The antibody covers a surface of a DUF5675 domain-containing protein that centres on an arginine-rich loop and its flanking strands, with a helix and acidic loop residues nearby. All structures and binding outcomes here are computed, not measured.

Target: MNKIELVRVEQTGDATIGVFLINGNAVCWSLEEPWRDNQPDISCIPEGRYPLELEYSPSRGRRLWTIKEVPGRSYVRIHAGNTVDDTEGCPLTGTFPGRLKGQRAVLGSRKAFAVFMDAMPESGAAEVFVYNVAGYEF

Starting Fv: VH: QVQLVQSGAEVKKPGASVKVSCKASGYNFTMYGIHWVRQAPGQGLEWMGYIEPYKGEAKYNEKFKGKATMTSDTSASTAYMELSSLRSDDTAVYYCARLYSDSSGLGYWGQGTTVTVSS VL: DIVMTQSPSTLSASVGDRVTITCKASQSISKELAWYQQKPGKAPKLLISDASDLESGVPSRFSGSGSGTEFTLTISSLQPDDFATYFCQQGKGSIPTFGQGTKLEIK

Structure prediction before any mutation:
């Protein structure tokens, strides 16, 4: 079982910034929507442990790691993008956090996505643990 | 560099079938779908479907269901589209295409394969 | 299926003109719209993805805007190389669909 962590370290009014770990090793930064009561398309997902499956995404034209069994959510996929305008509740990958046109962002997203995909197994079961770093309430 | 190279032009009679190939290179073939788009003479573009090579699953525009069969051979990094029971209105240029990795647009295109159906 | 309607179907213009092509969707497609340029005998070329994201190598005189149901492609100062047919394409619906095309001709 491959163990992935999405550790949320910052939430502003317009984004949630975190770090992806794969089998204990930090791999890249993440960006998600702020918490909005798990509402589809506009909220990050609840804290929890979820199966990960590699599924074909027609809208992205490729296979993507998909976070499964999220209550009330479907098609939550890890992919490239810089800001919340590039996602509908999916975690995005980045090389470092920053700002674009005054908006909280992750930068170097395509490079980080490639690193993330290379670090993940090509197949097989994986689990992501999504949690807030200690002392933060979002 | 990503490349899609298609098989050559075909001239067929009504009732025949044709199989167009699209050989991909420069990327991991099983990670991306191959889309098929047709363009009849003097007409616009029509999306026909895609083949997802990892599971071998295809999705079709309902208009072409039963007309087109989309398959792939992962060992050859090649996608195929077969058109059956050809009629003269199947005369068109057929393109294979792939999305860019982080884009909703078809960024990589084959050169097109002209299929001509005439008696 | 989401129907994409382009206007105009044909546009005559001169080098140096500012031209605008409109694409309307039969229902909201958010920003999931692409613009393509096609010259005779060649495959389409992707110009803009996600309504406004200019693709690498595309001249900056091309720009896209819009969201929801109405989108525009603008060429700020038309060049000889820009006389071609332009298509929009939505990626939101159950299947992708293209507009009928706009042929941009020299006046």
């Amino acid at each position: 079982m491959n163990k992935i962590e999405l550790v949320r370290v910052e939430q502003t009014g317009d984004a949630t910034i975190g770090v992806f770990l794969i089998n204990g090793n930090a791999v890249c930064w993440s960006l998600e929507e702020p918490w909005r009561d798990n509402q589809p398309d506009i909220s990050c997902i609840p804290e929890g442990r979820y199966p990960l499956e590699l599924e074909y995404s027609p809208s992205r034209g490729r296979r993507l790691w998909t976070i499964k069994e999220v209550p009330g959510r479907s098609y939550v996929r890890i992919h490239a993008g810089n800001t919340v305008d590039d996602t509908e509740g999916c975690p995005l990958t980045g090389t470092f956090p920053g700002r674009l046109k005054g908006q909280r962002a992750v930068l170097g997203s395509r490079k980080a996505f490639a690193v993330f995909m290379d670090a993940m197994p090509e197949s097989g079961a994986a689990e992501v643990f999504v949690y807030n770093v200690a002392g933060y309430e979002f | 560099q990503v490349q899609l190279v298609q098989s050559g032009a075909e001239v067929k009679k009504p009732g025949a079938s044709v199989k167009v190939s699209c050989k991909a290179s420069g990327y991991n073939f099983t990670m991306y779908g191959i889309h098929w788009v047709r363009q009849a003479p003097g007409q616009g573009l029509e999306w026909m479907g895609y083949i997802e090579p990892y599971k071998g699953e295809a999705k079709y525009n309902e208009k072409f269901k039963g007309k087109a069969t989309m398959t792939s051979d992962t060992s050859a990094s090649t996608a195929y589209m077969e058109l059956s029971s050809l009629r003269s209105d199947d005369t068109a240029v057929y393109y294979c295409a792939r999305l860019y990795s982080d884009s909703s647009g078809l960024g990589y295109w084959g050169q097109g394969t002209t299929v001509t159906v005439s008696s | 299926d989401i129907v994409m309607t382009q206007s105009p179907s044909t546009l005559s213009a001169s080098v140096g003109d500012r031209v605008t092509i409109t694409c309307k969707a039969s229902q909201s497609i958010s920003k999931e719209l692409a613009w393509y340029q096609q010259k005779p005998g060649k495959a389409p070329k992707l110009l803009i993805s996600d309504a406004s994201d200019l693709e690498s190598g595309v001249p900056s005189r091309f720009s896209g805007s819009g969201s929801g149901t109405e989108f525009t492609l603008t060429i700020s100062s038309l060049q000889p190389d820009d006389f071609a047919t332009y298509f929009c394409q939505q990626g939101k619906g159950s299947i992708p669909t293209f507009g009928q095309g706009t042929k941009l001709e020299i006046k």

HC and LC mark the antibody's heavy and light chains, each numbered sequentially; unlabelled residues belong to the target. At the start, the heavy chain grips the stretch from Tyr56 to Arg63, and LC Lys92 pairs with Glu88.

## Candidate 1: LC D53T

LC Asp53, in CDR-L2, has no steady contact with the target. Its replacement by threonine gives a predicted gain and becomes the running best. The threonine only grazes Arg110, so the contacts do not explain the gain.

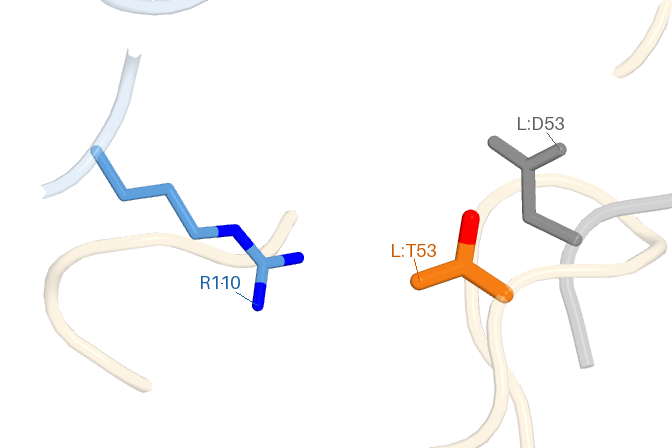
LC D53T near Arg110, with the old side chain gray, the new one orange and the target blue. In every panel, a dashed line is a polar contact in that particular model; the text goes by what most predictions agree on, which may be fewer bonds.

## Candidate 2: HC T30W

Tryptophan replaces HC Thr30, a CDR-H1 residue that brushes Arg63. The predicted loss is large. No reliable pose emerges; perhaps this edge of the interface cannot accommodate so bulky a ring.

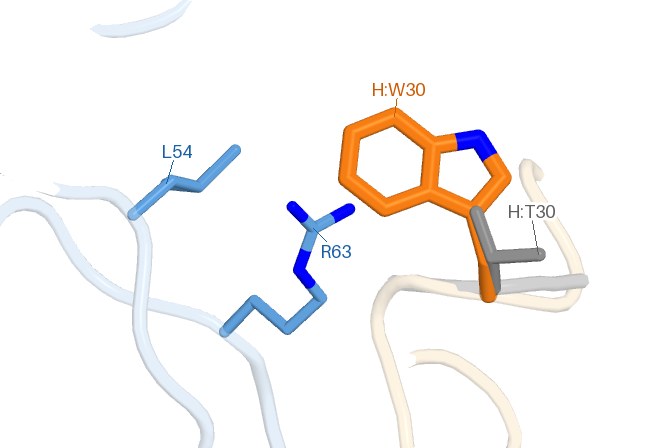
HC T30W laid onto the earlier design's pose, beside Leu54 and Arg63.

## Candidate 3: LC P96W

LC Pro96, in CDR-L3, lacks a consistent target partner and is changed to tryptophan. This is predicted to be strongly beneficial and is carried forward. The indole meets Pro58 only lightly, too little to explain the effect, though it may also fill space or reshape the antibody loop.

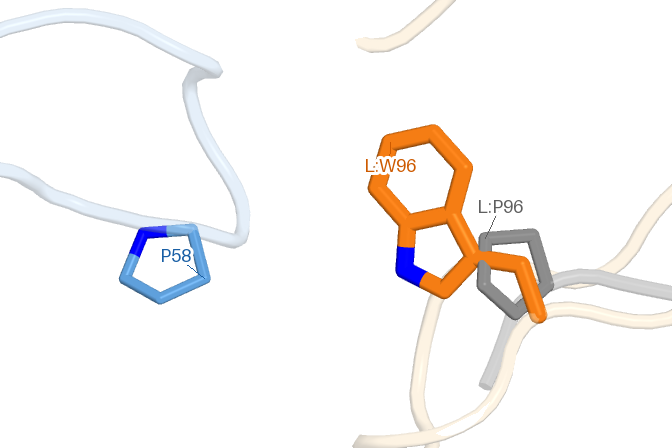
LC P96W beside Pro58.

## Candidate 4: HC M31A

Alanine shortens HC Met31, which lies against Leu54 and Arg63 from CDR-H1 and shares a backbone hydrogen bond with Arg63. A large predicted loss follows, and the complex cannot be modelled with confidence. Alanine has the same backbone groups, so the missing side-chain packing is the likely cause.

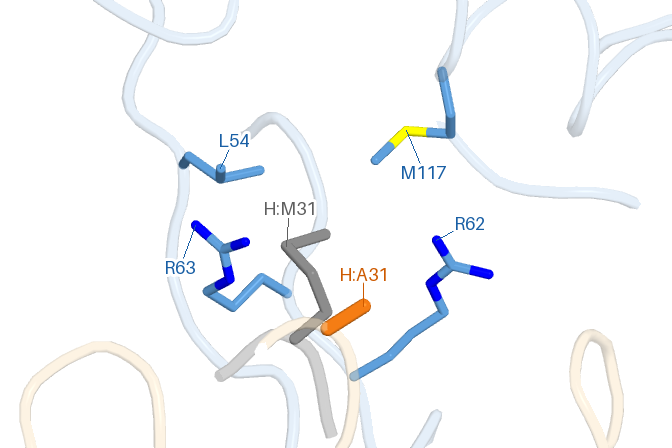
HC M31A with Leu54, Arg62, Arg63 and Met117.

## Candidate 5: HC Y32W

HC Tyr32, in CDR-H1, rests against Arg62 and hydrogen-bonds to it. Tryptophan here is predicted to be neutral and is not kept. It contacts both Gly61 and Arg62 without the hydrogen bond, so broader packing may offset the lost polar contact.

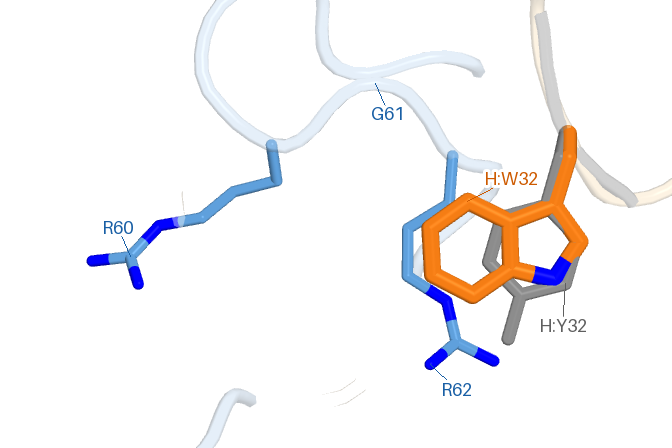
HC Y32W with Arg60, Gly61 and Arg62.

## Candidate 6: HC Y50H

Histidine replaces HC Tyr50, whose ring in CDR-H2 leans on Tyr56 and Pro58. The result is a predicted loss. Histidine keeps both neighbours and adds a hydrogen bond to Tyr56, while HC Asp102 loses a backbone hydrogen bond to Arg110. The smaller ring may shift how the antibody sits, at a cost the new bond does not repay.

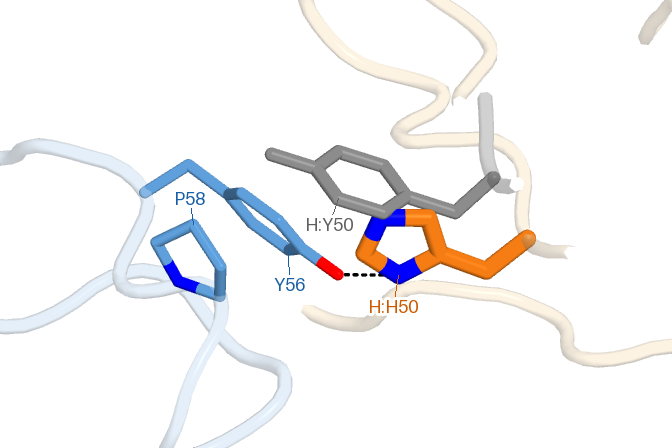
HC Y50H beside Tyr56 and Pro58.

## Candidate 7: HC Y50F

Phenylalanine removes only the hydroxyl from HC Tyr50, the partner of Tyr56 and Pro58. This is predicted to be strongly deleterious. Both contacts persist, leaving the loss unexplained. Since histidine also falls short, the hydroxyl may have a role, perhaps in organizing the antibody's own loops.

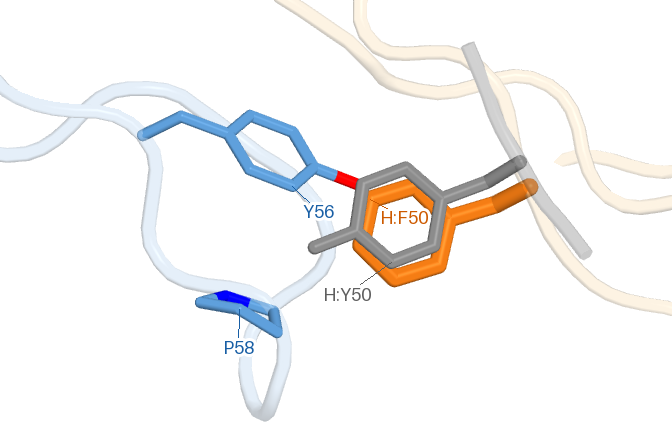
HC Y50F beside Tyr56 and Pro58.

## Candidate 8: HC E52K

Lysine reverses the charge of HC Glu52, a CDR-H2 residue lying against Tyr56. The candidate suffers a large predicted loss and has no dependable pose. A plausible reason is repulsion between the lysine and nearby Arg63.

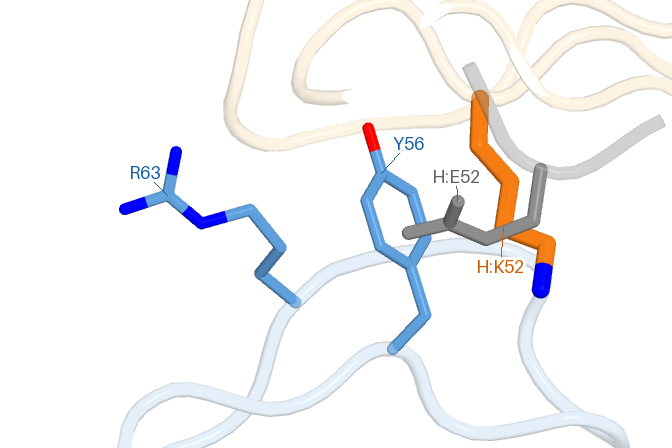
HC E52K with Tyr56 and Arg63.

## Candidate 9: HC Y54M

HC Tyr54, also in CDR-H2, sits against Arg63 and is replaced by methionine. The predicted loss is large, although methionine still touches Arg63 and HC Glu52 gains a salt bridge to it. A flat aromatic ring probably suits arginine's planar, charged end better than a flexible chain does.

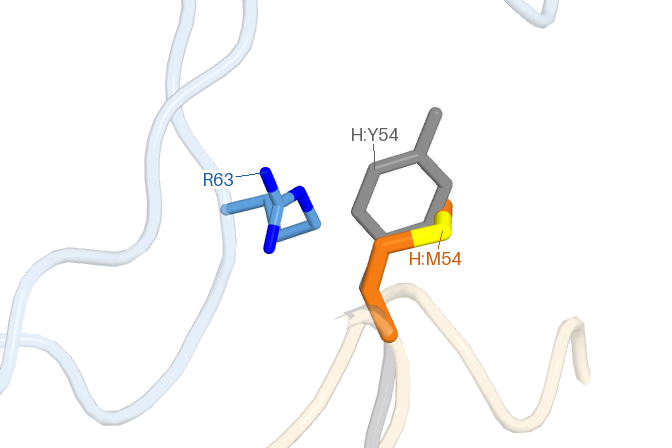
HC Y54M beside Arg63.

## Candidate 10: HC E52R

Arginine takes the place of HC Glu52, the neighbour of Tyr56. It is predicted to be strongly deleterious, and the antibody's placement is uncertain. Lysine and arginine thus agree, suggesting that a long, positive side chain is unsuited to this basic stretch of the target.

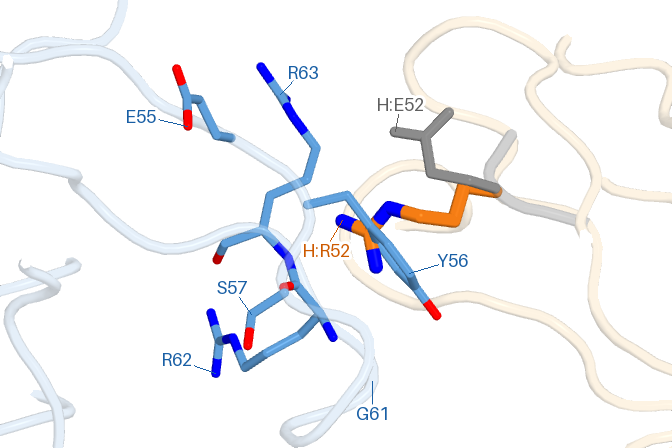
HC E52R laid onto the earlier design's pose, among residues including Tyr56, Arg62 and Arg63.

## Candidate 11: HC M31W

Tryptophan enlarges HC Met31, which contacts Leu54 and Arg63. There is a predicted loss, milder than with alanine. The new residue retains those contacts and the backbone hydrogen bond, and also reaches Met117. Despite touching more, the rigid ring probably fits less comfortably than flexible methionine.

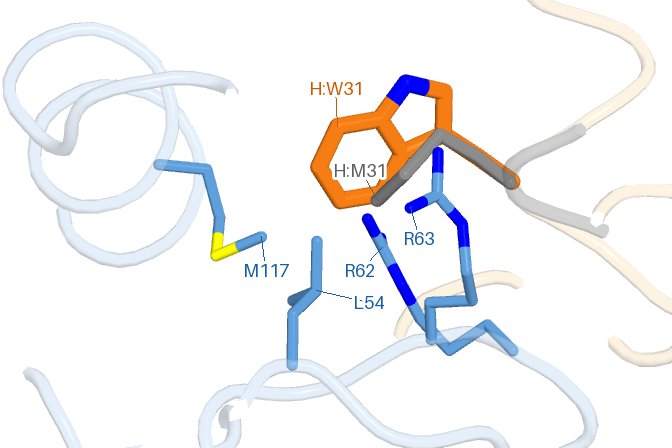
HC M31W with Leu54, Arg62, Arg63 and Met117.

## Candidate 12: HC M31R

Arginine puts a charge where HC Met31 meets Leu54 and Arg63. This brings a large predicted loss, with no trustworthy model of the complex. The charge would lie beside a hydrophobic leucine and another arginine. Together, the replacements here suggest a need for a nonpolar side chain of moderate size.

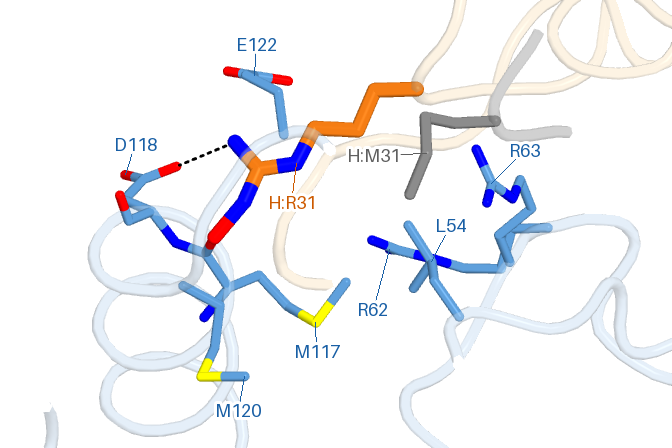
HC M31R among residues including Leu54, Arg63 and Met117.

## Candidate 13: HC L99A

Alanine trims HC Leu99, a CDR-H3 residue touching Arg60 and Gly61. The replacement is predicted to be beneficial and joins the running best. Alanine contacts only Gly61, but HC Asp102 trades its backbone hydrogen bond to Arg110 for one to Arg60, with which it also forms a salt bridge. LC Lys31 gains a salt bridge with Asp86. Removing bulk may let Arg60 settle among better partners.

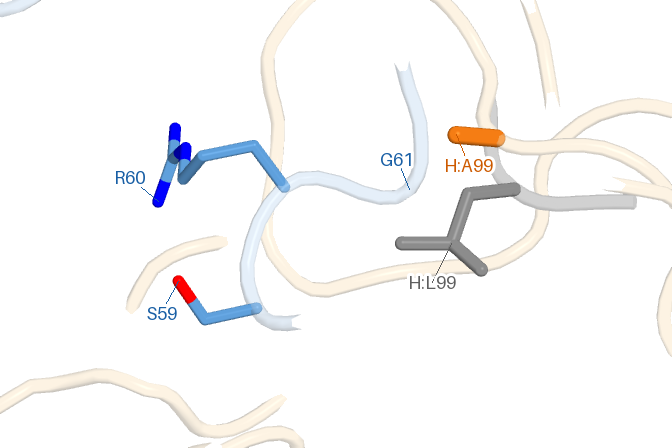
HC L99A with Ser59, Arg60 and Gly61.

## Candidate 14: LC E55Q

In the running best, LC Glu55 of CDR-L2 forms a salt bridge with Arg110. Glutamine, similar in shape but uncharged, is predicted to be neutral, so glutamate stays. The amide hydrogen-bonds to Arg110, and HC Tyr100 now lies against that arginine, which may make up for the lost charge pair.

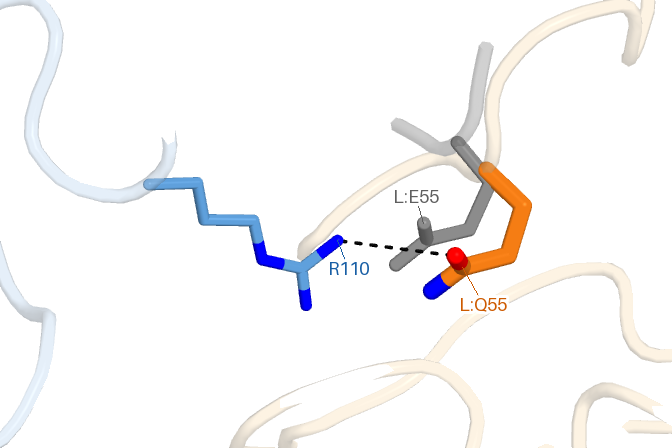
LC E55Q beside Arg110.

## What the predictions favor

The best design overall is candidate 13, combining LC D53T, LC P96W and HC L99A for a large predicted gain over the start.

Final Fv: VH: QVQLVQSGAEVKKPGASVKVSCKASGYNFTMYGIHWVRQAPGQGLEWMGYIEPYKGEAKYNEKFKGKATMTSDTSASTAYMELSSLRSDDTAVYYCARAYSDSSGLGYWGQGTTVTVSS VL: DIVMTQSPSTLSASVGDRVTITCKASQSISKELAWYQQKPGKAPKLLISDASTLESGVPSRFSGSGSGTEFTLTISSLQPDDFATYFCQQGKGSIWTFGQGTKLEIK

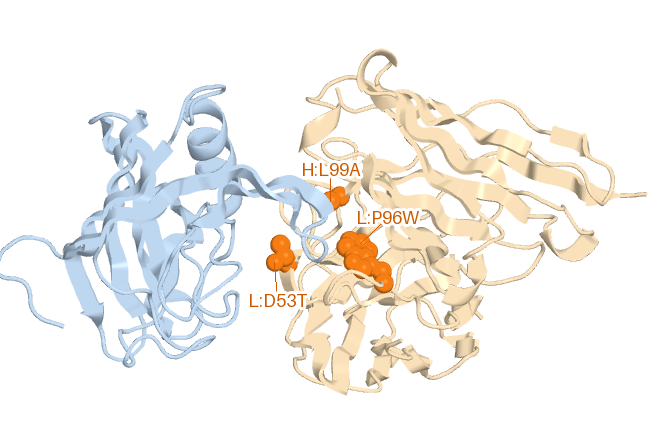
The final complex, with the target pale blue, the antibody pale orange and side chains that differ from the start as orange spheres.

The predictions favor a binder that holds the target's loop by its backbone as well as its side chains. HC Met31 and HC Gly33 make backbone hydrogen bonds with Arg63 and Gly61, respectively. Around them, the preferred side chains are flexible, nonpolar methionine at HC 31, tyrosine or tryptophan at HC 32, tyrosines at HC 50 and HC 54, and glutamate at HC 52. Tryptophan is favored at LC 96, where in the final model it hydrogen-bonds to the backbone of Pro58 and rests on Ser59. Threonine is preferred to aspartate at LC 53, for unclear reasons.

The models also favor matching the target's charges. With a small residue at HC 99, Arg60 pairs with HC Asp102, LC Glu32 and LC Asp50. Arg110 accepts either glutamate or glutamine at LC 55, while LC Lys31 and LC Lys92 meet Asp86 and Glu88.

The predictions argue against positive charge at HC 31 or HC 52, tryptophan at HC 30 or HC 31, shortening HC Met31, and giving up either HC Tyr50 or HC Tyr54, even when the replacement brings a new contact.